# Shaping an antibody interface against a mycobacterial carrier domain

The target was a carrier domain-containing protein from Mycobacteriaceae, and the sequence used may be just one domain of it. Its binding site spanned helices and loops, with hydrophobic patches bordered by acidic residues.

Target sequence: MIVKLLVEELDIDEDQIDDSATMEELDLDSLDMVEIAQVAQRKYGVRVRPSDAEGITDLGGMVKLIHRKVNSNEPKASEDDE

Starting antibody Fv: VH: EVQLVQSGRGLVRPGGSLRLSCAASGFTFSNYPMSWVRQGPGMGLEWVSTIGHRRGRAYYVDSVKGRFTISRDNSKDTLFLHMTSLRAEDTAVYYCAKNKPLSILIDVLDSWGQGTLVTVSS VL: DIVMTQSPSTLSASVGDRVTITCRASQSISNLLAWYQQKPGKAPKLLMYKASTLHTGVPSRFSGSGSGTEFTLTISSLQTDDFATYYCQKLVVINPTFGPGTKVEIK

A model of the two together, with the target as the first chain:
């Protein structure tokens, strides 16, 4: 689902998308990650805040983060966030 | 040593155009995003635009969208800002700055050029 | 959009004083805040990021704290080199909003 979106939006060969692919190997930078976050919000209604991405350095980590947010689609209680 | 050396001051009339340049040295220019930040007379700092280093994706503050274009030439280690339809409120010192990524959505501006004064006046 | 504010706008102090500058964000930004120092006629310089991590070469008399919506920059013993304007900035790739600045000047 998210992998297919990345192929369409970023013109990335699906065969290049694996857990070990670097940003450099995919010809991506942090501005491309901003676009992915915006697409995820439009397509799946999930918000990827900069604090959510702390410690994440590659596309695989970003995809896993988006999957976690999509799978956690119940509203949070009105408490302090993480 | 990281150095960002900017083009000299510009004076233009409202509606005019100007291109700023920023020559980089002391680091691998093609590995870093780059930004423009401006400061009006007696004012604080305002982010203007950032450009990526791979695919050249760029983002702008709303007030300049459609009028300003950020670009870069990685073969010459040079960043540009092409400004059109200039207005009096665009009068500012324009700084180029090097982005240092801290994570995929988080950057800091760790090196700055000397600034270029742009005056938009009748 | 997140609005950054700073207080005070101007602070008068003497060499040796302990100086504290406050920055507030209109929404939580976690610890994602940087501080910059700017002297008249010069470009800003990065002092620290992620609220409290000092940039290389910054003297240890500078410290930062805070998380969420309120952040402080402290200079433990003000030196003559520290008279400048200080800006906070939220740390994001896009729309990195700056605070309006706090000018520290000689009393």
């Amino acid at each position: 689902m998210i992998v297919k979106l990345l192929v369409e939006e970023l013109d990335i060969d699906e065969d290049q998308i694996d857990d070990s692919a670097t940003m450099e190997e995919l010809d991506l930078d942090s501005l491309d990650m901003v676009e992915i976050a915006q697409v995820a919000q439009r397509k799946y209604g999930v918000r990827v805040r900069p604090s959510d991405a702390e410690g994440i350095t590659d596309l695989g980590g970003m995809v896993k983060l988006i999957h976690r947010k999509v799978n956690s689609n119940e509203p949070k209680a009105s408490e302090d966030d993480e | 040593e990281v150095q960002l050396v900017q083009s000299g001051r510009g004076l233009v009339r409202p509606g005019g155009s100007l291109r700023l340049s920023c020559a980089a040295s002391g680091f691998t220019f093609s590995n870093y995003p780059m930004s423009w930040v401006r400061q009006g007379p007696g004012m604080g700092l305002e982010w203007v635009s950032t450009i990526g280093h791979r695919r050249g994706r760029a983002y702008y503050v709303d007030s300049v969208k459609g009028r300003f274009t950020i670009s870069r030439d990685n073969s010459k280690d040079t960043l540009f800002l092409h400004m059109t339809s200039l207005r009096a409120e665009d009068t500012a010192v324009y700084y180029c700055a090097k982005n240092k990524p801290l994570s995929i959505l988080i950057d800091v501006l760790d090196s700055w050029g000397q600034g270029t004064l742009v005056t938009v006046s009748s | 959009d997140i609005v950054m504010t700073q207080s005070p706008s101007t602070l008068s102090a003497s060499v040796g004083d302990r100086v504290t500058i406050t920055c507030r964000a209109s929404q939580s930004i976690s610890n994602l805040l940087a501080w910059y120092q700017q002297k008249p006629g010069k470009a800003p310089k990065l002092l620290m990021y992620k609220a409290s991590t000092l940039h290389t070469g910054v003297p240890s008399r500078f410290s930062g704290s805070g998380s969420g919506t309120e952040f402080t920059l402290t200079i433990s013993s003000l030196q003559t080199d520290d008279f400048a304007t200080y800006y906070c900035q939220k740390l994001v790739v896009i729309n990195p909003t700056f605070g309006p600045g706090t000018k520290v000047e000689i009393k």

Nothing here was measured: the structures were predicted, and every binding outcome was inferred from them. The prefixes H: and L: mark the binder's heavy and light chains, and unprefixed residues belong to the target. Numbering is sequential along each chain.

In the starting design, CDR-H2 faced the acidic stretch around D27, D29 and D32, while both chains surrounded L31 and V34. CDR-H3 reached toward M33, I56 and M62, and the light chain covered P50 and E54. Each candidate was built on and compared with the baseline, the best design up to that point.

## The L31 helix and the loop around I56

The first candidate, H:R57A/H:Y59L/L:L32R, weakened the modelled interaction. In CDR-H2, alanine gave up the salt bridge to D32, and leucine lost the hydrogen bond to E35 along with contact to V34. The CDR-L1 arginine gained a salt bridge to E54 but left S51. The three effects could not be separated here.

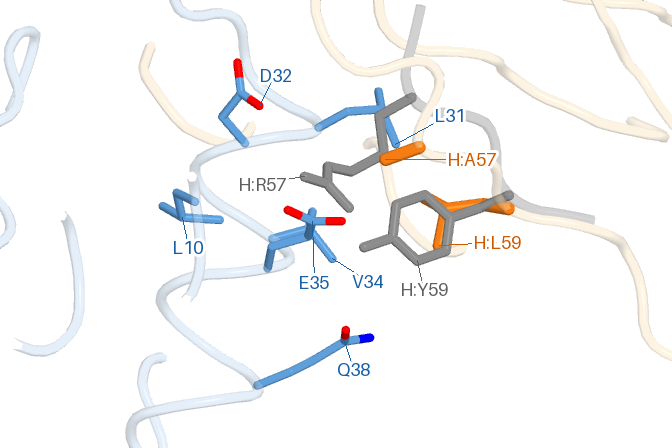
H:R57A/H:Y59L near L31, D32, V34 and E35, with old side chains in gray, new ones in orange and target residues in blue. The close-ups each come from a single predicted structure, whose polar contacts are dashed; the text counts only contacts that most of the models share.

H:S103R, in CDR-H3, was computed to be unfavorable. Serine had only grazed A53 and I56, and arginine merely brushed E54, G55 and I56 without forming a salt bridge. H:L105 lost A53 and L:L32 lost S51, suggesting that the long side chain disturbed nearby packing.

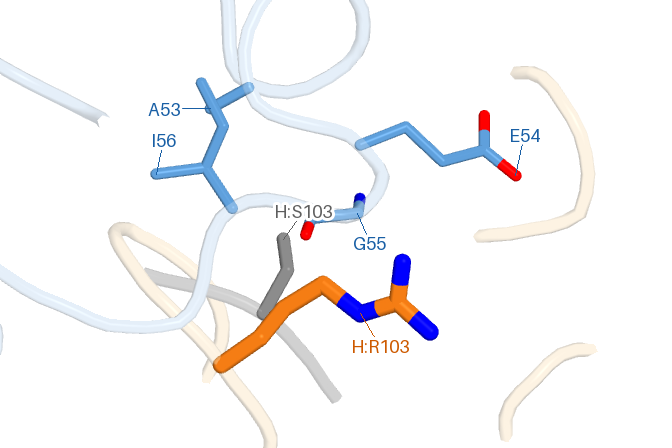
H:S103R beside A53, E54, G55 and I56.

With H:R57V in CDR-H2, the modelled interaction was essentially unchanged, and the baseline stood. Valine still rested against L31 but gave up contact with E35 and the salt bridge to D32. That bridge appeared dispensable, perhaps because pairing charges barely repays the cost of removing their water.

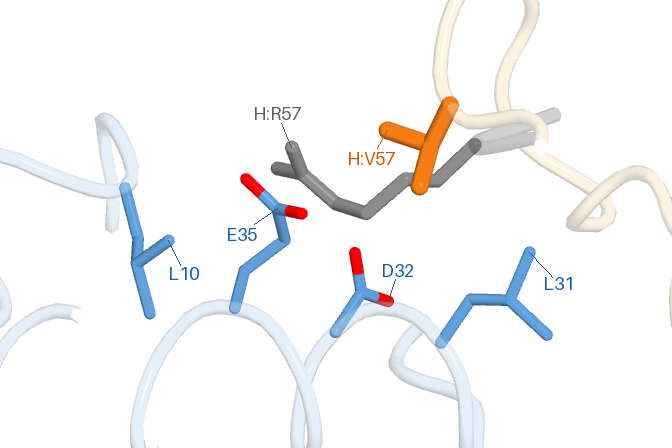
H:R57V with L10, L31, D32 and E35.

The combination H:P33L/H:I51E/H:I104K gave a weaker modelled interaction. The CDR-H1 leucine added contact with D29, while position 51 in CDR-H2 stayed peripheral. In CDR-H3, H:I104 had nestled among M33, A53, I56, T57 and M62, its backbone hydrogen-bonded to that of I56. Lysine reached the L28 backbone but lost A53, M62 and the I56 bond. Placing a charge in this hydrophobic pocket was a plausible cost, though it was not tested alone.

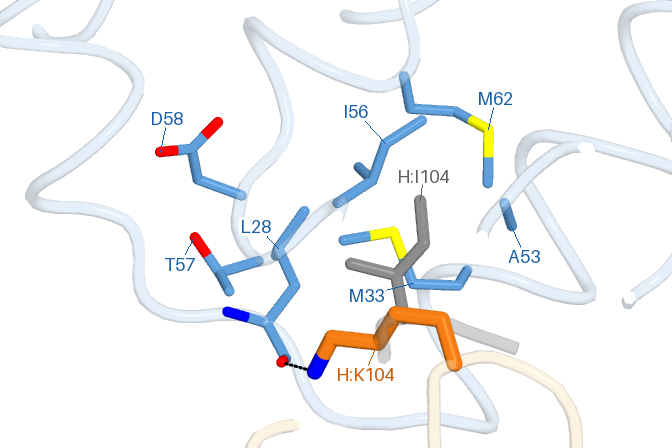
H:I104K among L28, M33, A53, I56, T57 and M62.

## Around D29, S30 and the methionine-lined pocket

H:H53G, in CDR-H2, strengthened the modelled interaction and became the baseline. Glycine kept the backbone hydrogen bond to D29 while shedding the ring that had leaned on that residue. Elsewhere, H:N31 gained a hydrogen bond and packing with E24, and L:V93 met S30. Removing the ring may have let the loops settle more comfortably.

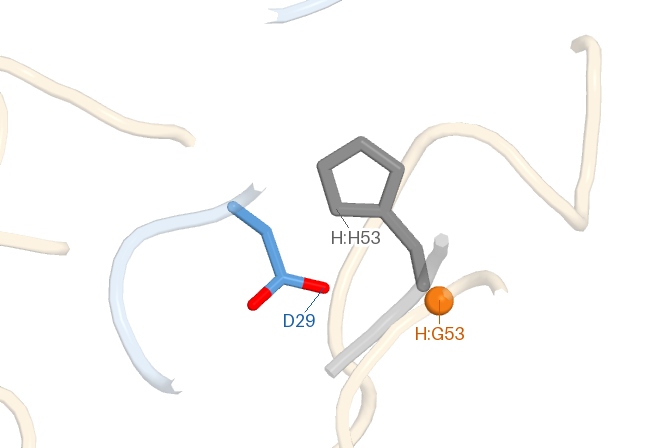
H:H53G next to D29.

H:R55Y/H:I104L/L:N31V was computed to be unfavorable. In CDR-H2, H:R55 had hydrogen-bonded to the backbones of L10, L26 and D27, a multipoint grip that tyrosine did not reproduce. Leucine kept most pocket contacts but lost A53 and the I56 backbone bond, and the CDR-L1 valine dropped a hydrogen bond to E54. Each mutation removed polar contacts, so any could have contributed.

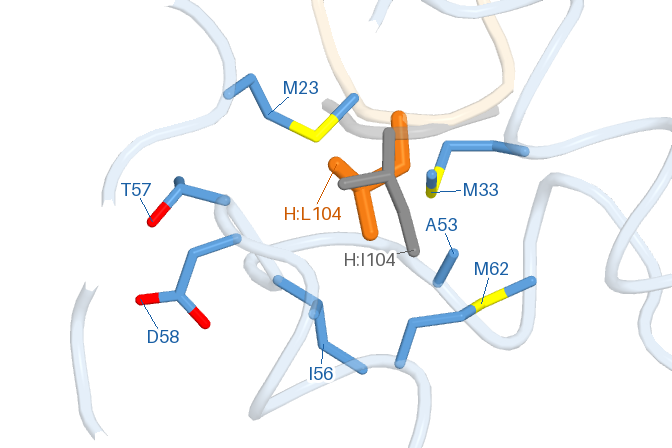
H:I104L among M23, M33, A53, I56 and M62.

After H:D107H in CDR-H3, the modelled interaction became far weaker. Both residues hydrogen-bonded to S30, although H:N31 now lost E24 and H:P33 lost D29. These shifts did not readily explain so large an effect. Aspartate's charge or compact size may have supported the loop's shape.

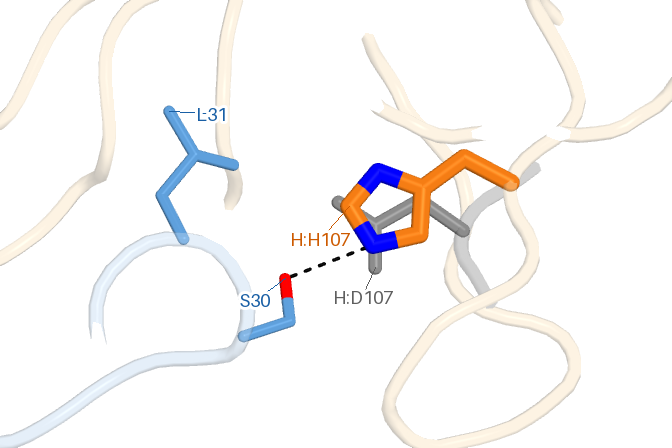
H:D107H beside S30 and L31.

H:P101F, also in CDR-H3, was computed to be neutral and was not kept. Proline had made no consistent target contact, whereas phenylalanine lay against M23 and T57. Meanwhile H:N31 let go of E24, and H:R55 lost its bond to L26. The gains and losses may have cancelled.

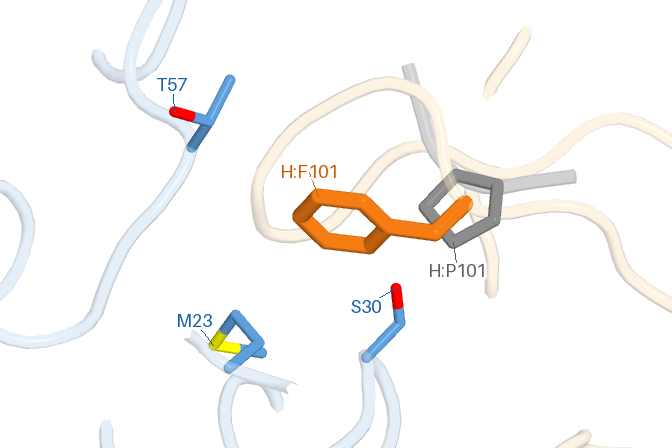
H:P101F with M23, S30 and T57.

Introducing three aromatic residues, H:G53Y/H:I104W/L:V92Y, made the modelled interaction weaker. Tryptophan reached I36, V48 and L65 but abandoned M23, I56, T57 and D58, including the backbone bond. H:Y53 put a ring back against D29, the H:N31 contacts with E24 vanished, and the CDR-L3 tyrosine simply retained P50. Excess bulk was a reasonable suspect, without any one position being singled out.

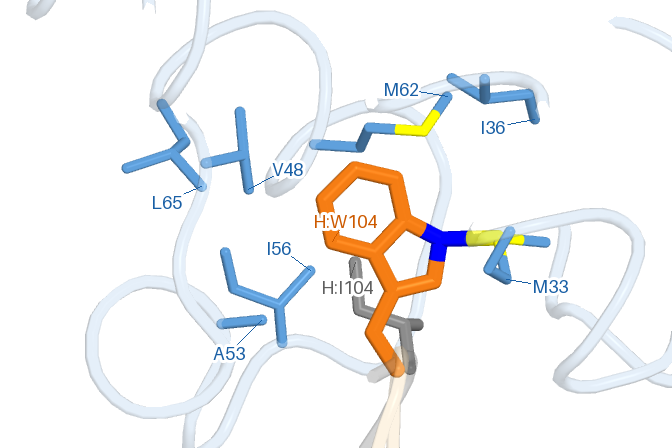
H:I104W among M33, I36, V48, I56, M62 and L65.

## The surface from D29 to V34

Shortening a CDR-L3 side chain with L:I94V left the modelled interaction about the same, and isoleucine stayed. Both residues touched V34, so the extra carbon seemed to add little.

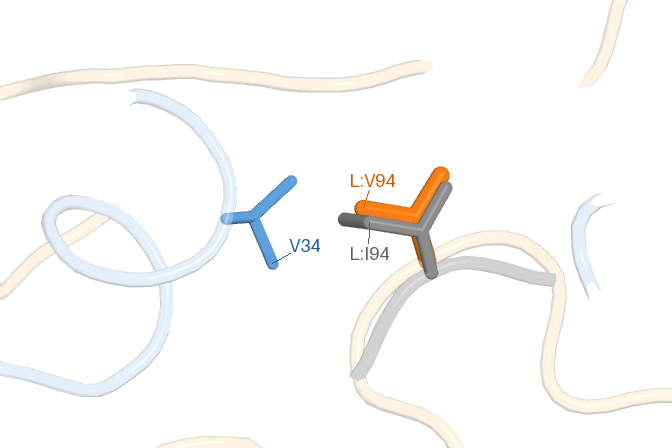
L:I94V against V34.

H:G53V was computed to make no real difference, so the baseline retained glycine. Valine preserved the backbone bond to D29 and contacted D27 and D29, while H:R55 lost its packing with L28. Glycine's special flexibility therefore seemed unnecessary, and its earlier benefit more likely came from removing histidine.

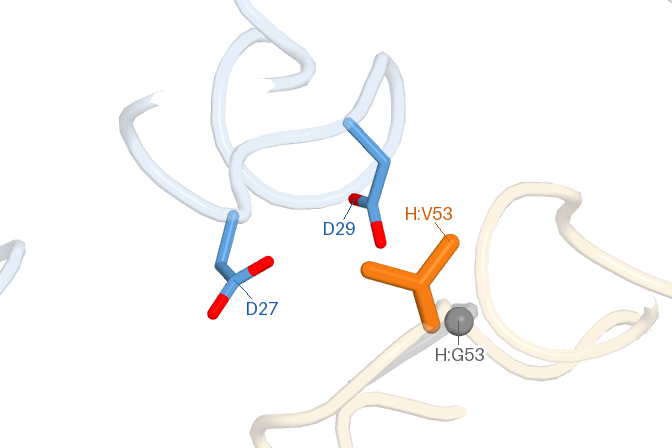
H:G53V beside D27 and D29.

In CDR-H1, H:P33E weakened the modelled interaction. Proline had rested on D29 and L31. Glutamate hydrogen-bonded to the backbones of S30 and L31 but brought its negative charge close to D29. H:D107 also lost its bond to S30, and H:I104 lost M23. Repulsion and disturbed neighbors probably outweighed the new bonds.

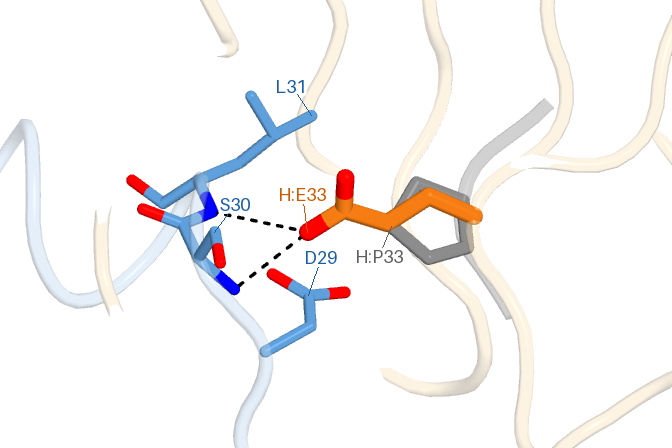
H:P33E with D29, S30 and L31.

H:G52R, in CDR-H2, was computed to be strongly unfavorable. Glycine had sat just within reach of D29 and L31. With arginine, the binder could not be placed reliably, leaving no new contacts to interpret. There may have been no room for a long side chain, however suitable its charge.

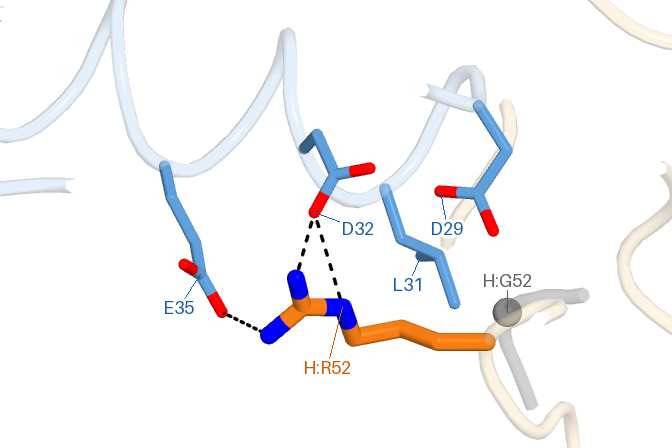
H:G52R with D29, L31, D32 and E35.

## Where CDR-H3 and the light chain meet the target

For H:L102N/L:V93D/L:I94A, the modelled interaction got weaker. In CDR-L3, L:V93 had covered S30, L31 and V34, but aspartate only skimmed P50, and alanine at position 94 no longer reached V34. The CDR-H3 asparagine lost a faint contact with T57. Stripping hydrophobic cover from the helix was a likely cause, although the mutations were not separated.

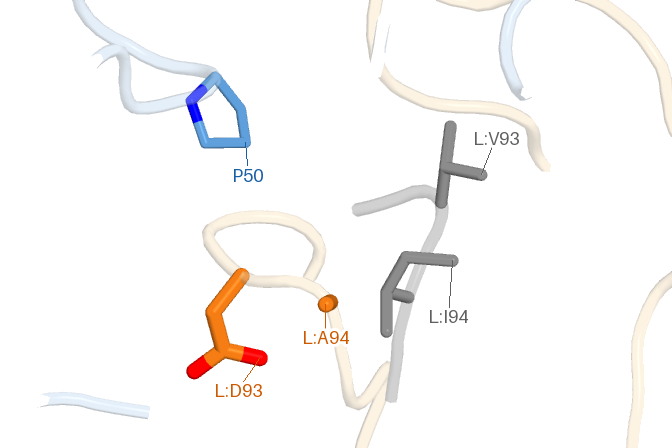
L:V93D/L:I94A near P50, with the old binder superimposed on the new pose.

H:I104V/H:I106T/L:N31S was computed to be favorable, and all three mutations entered the baseline. Valine kept the I56 backbone bond and every pocket contact except A53. Threonine, also in CDR-H3, eased away from P50. The CDR-L1 serine gave up the hydrogen bond to E54, but neighboring L:S30 took it over and L:L32 added packing there, while H:L105 gained M62. Smaller side chains may have allowed a closer overall fit, but the credit belonged to the group.

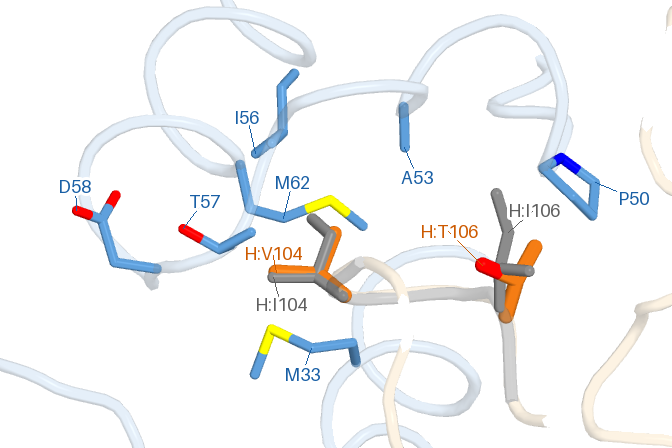
H:I104V/H:I106T with M33, P50, A53, I56 and M62.

On this baseline, L:I94V brought no appreciable change in the modelled interaction and was not carried forward. As before, either side chain reached V34.

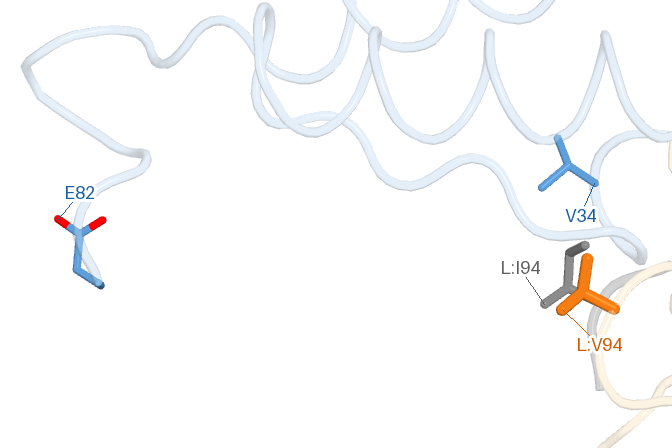
L:I94V with V34 and E82.

## What the target asks of a binder

The best design overall carried H:H53G/H:I104V/H:I106T/L:N31S. Its modelled interaction was far stronger than that of the starting design, and its interface was predicted with confidence.

Final design: VH: EVQLVQSGRGLVRPGGSLRLSCAASGFTFSNYPMSWVRQGPGMGLEWVSTIGGRRGRAYYVDSVKGRFTISRDNSKDTLFLHMTSLRAEDTAVYYCAKNKPLSVLTDVLDSWGQGTLVTVSS VL: DIVMTQSPSTLSASVGDRVTITCRASQSISSLLAWYQQKPGKAPKLLMYKASTLHTGVPSRFSGSGSGTEFTLTISSLQTDDFATYYCQKLVVINPTFGPGTKVEIK

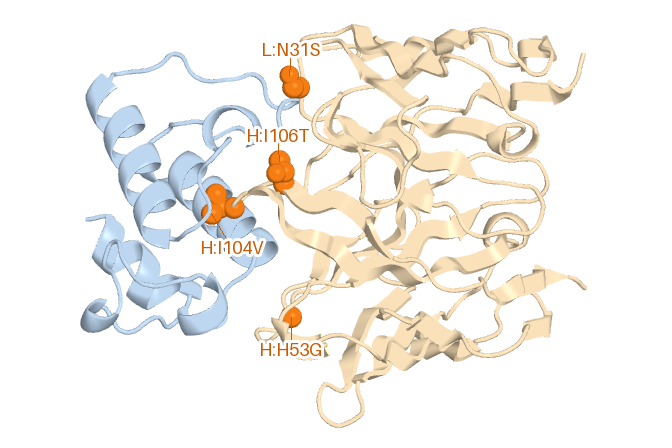
The whole final complex, with the target in pale blue, the binder in pale orange and side chains that differ from the start as orange spheres.

The predictions favored a hydrophobic core of modest side chains. H:V104 sat among M23, M33 and M62 while bonding to the I56 backbone, and H:L105 extended that packing to V34 and P50. H:P33, L:V93 and either isoleucine or valine at light position 94 covered the L31 and V34 patch.

Around this core, the favored design kept glycine at heavy position 52, glycine at 53 (valine served about as well) and H:D107 beside S30. Its polar rim paired H:R55 with the target backbone, H:Y59 with E35 and CDR-L1 with E54, although those positions were never mutated singly.

The predictions argued against arginine at heavy positions 52 and 103, histidine at 53 and 107, and glutamate at 33 beside D29. Combinations that lost the I56 backbone bond or the hydrophobic cover from CDR-L3 were also disfavored. On this acidic target, fit appeared to matter more than extra positive charge or extra contacts.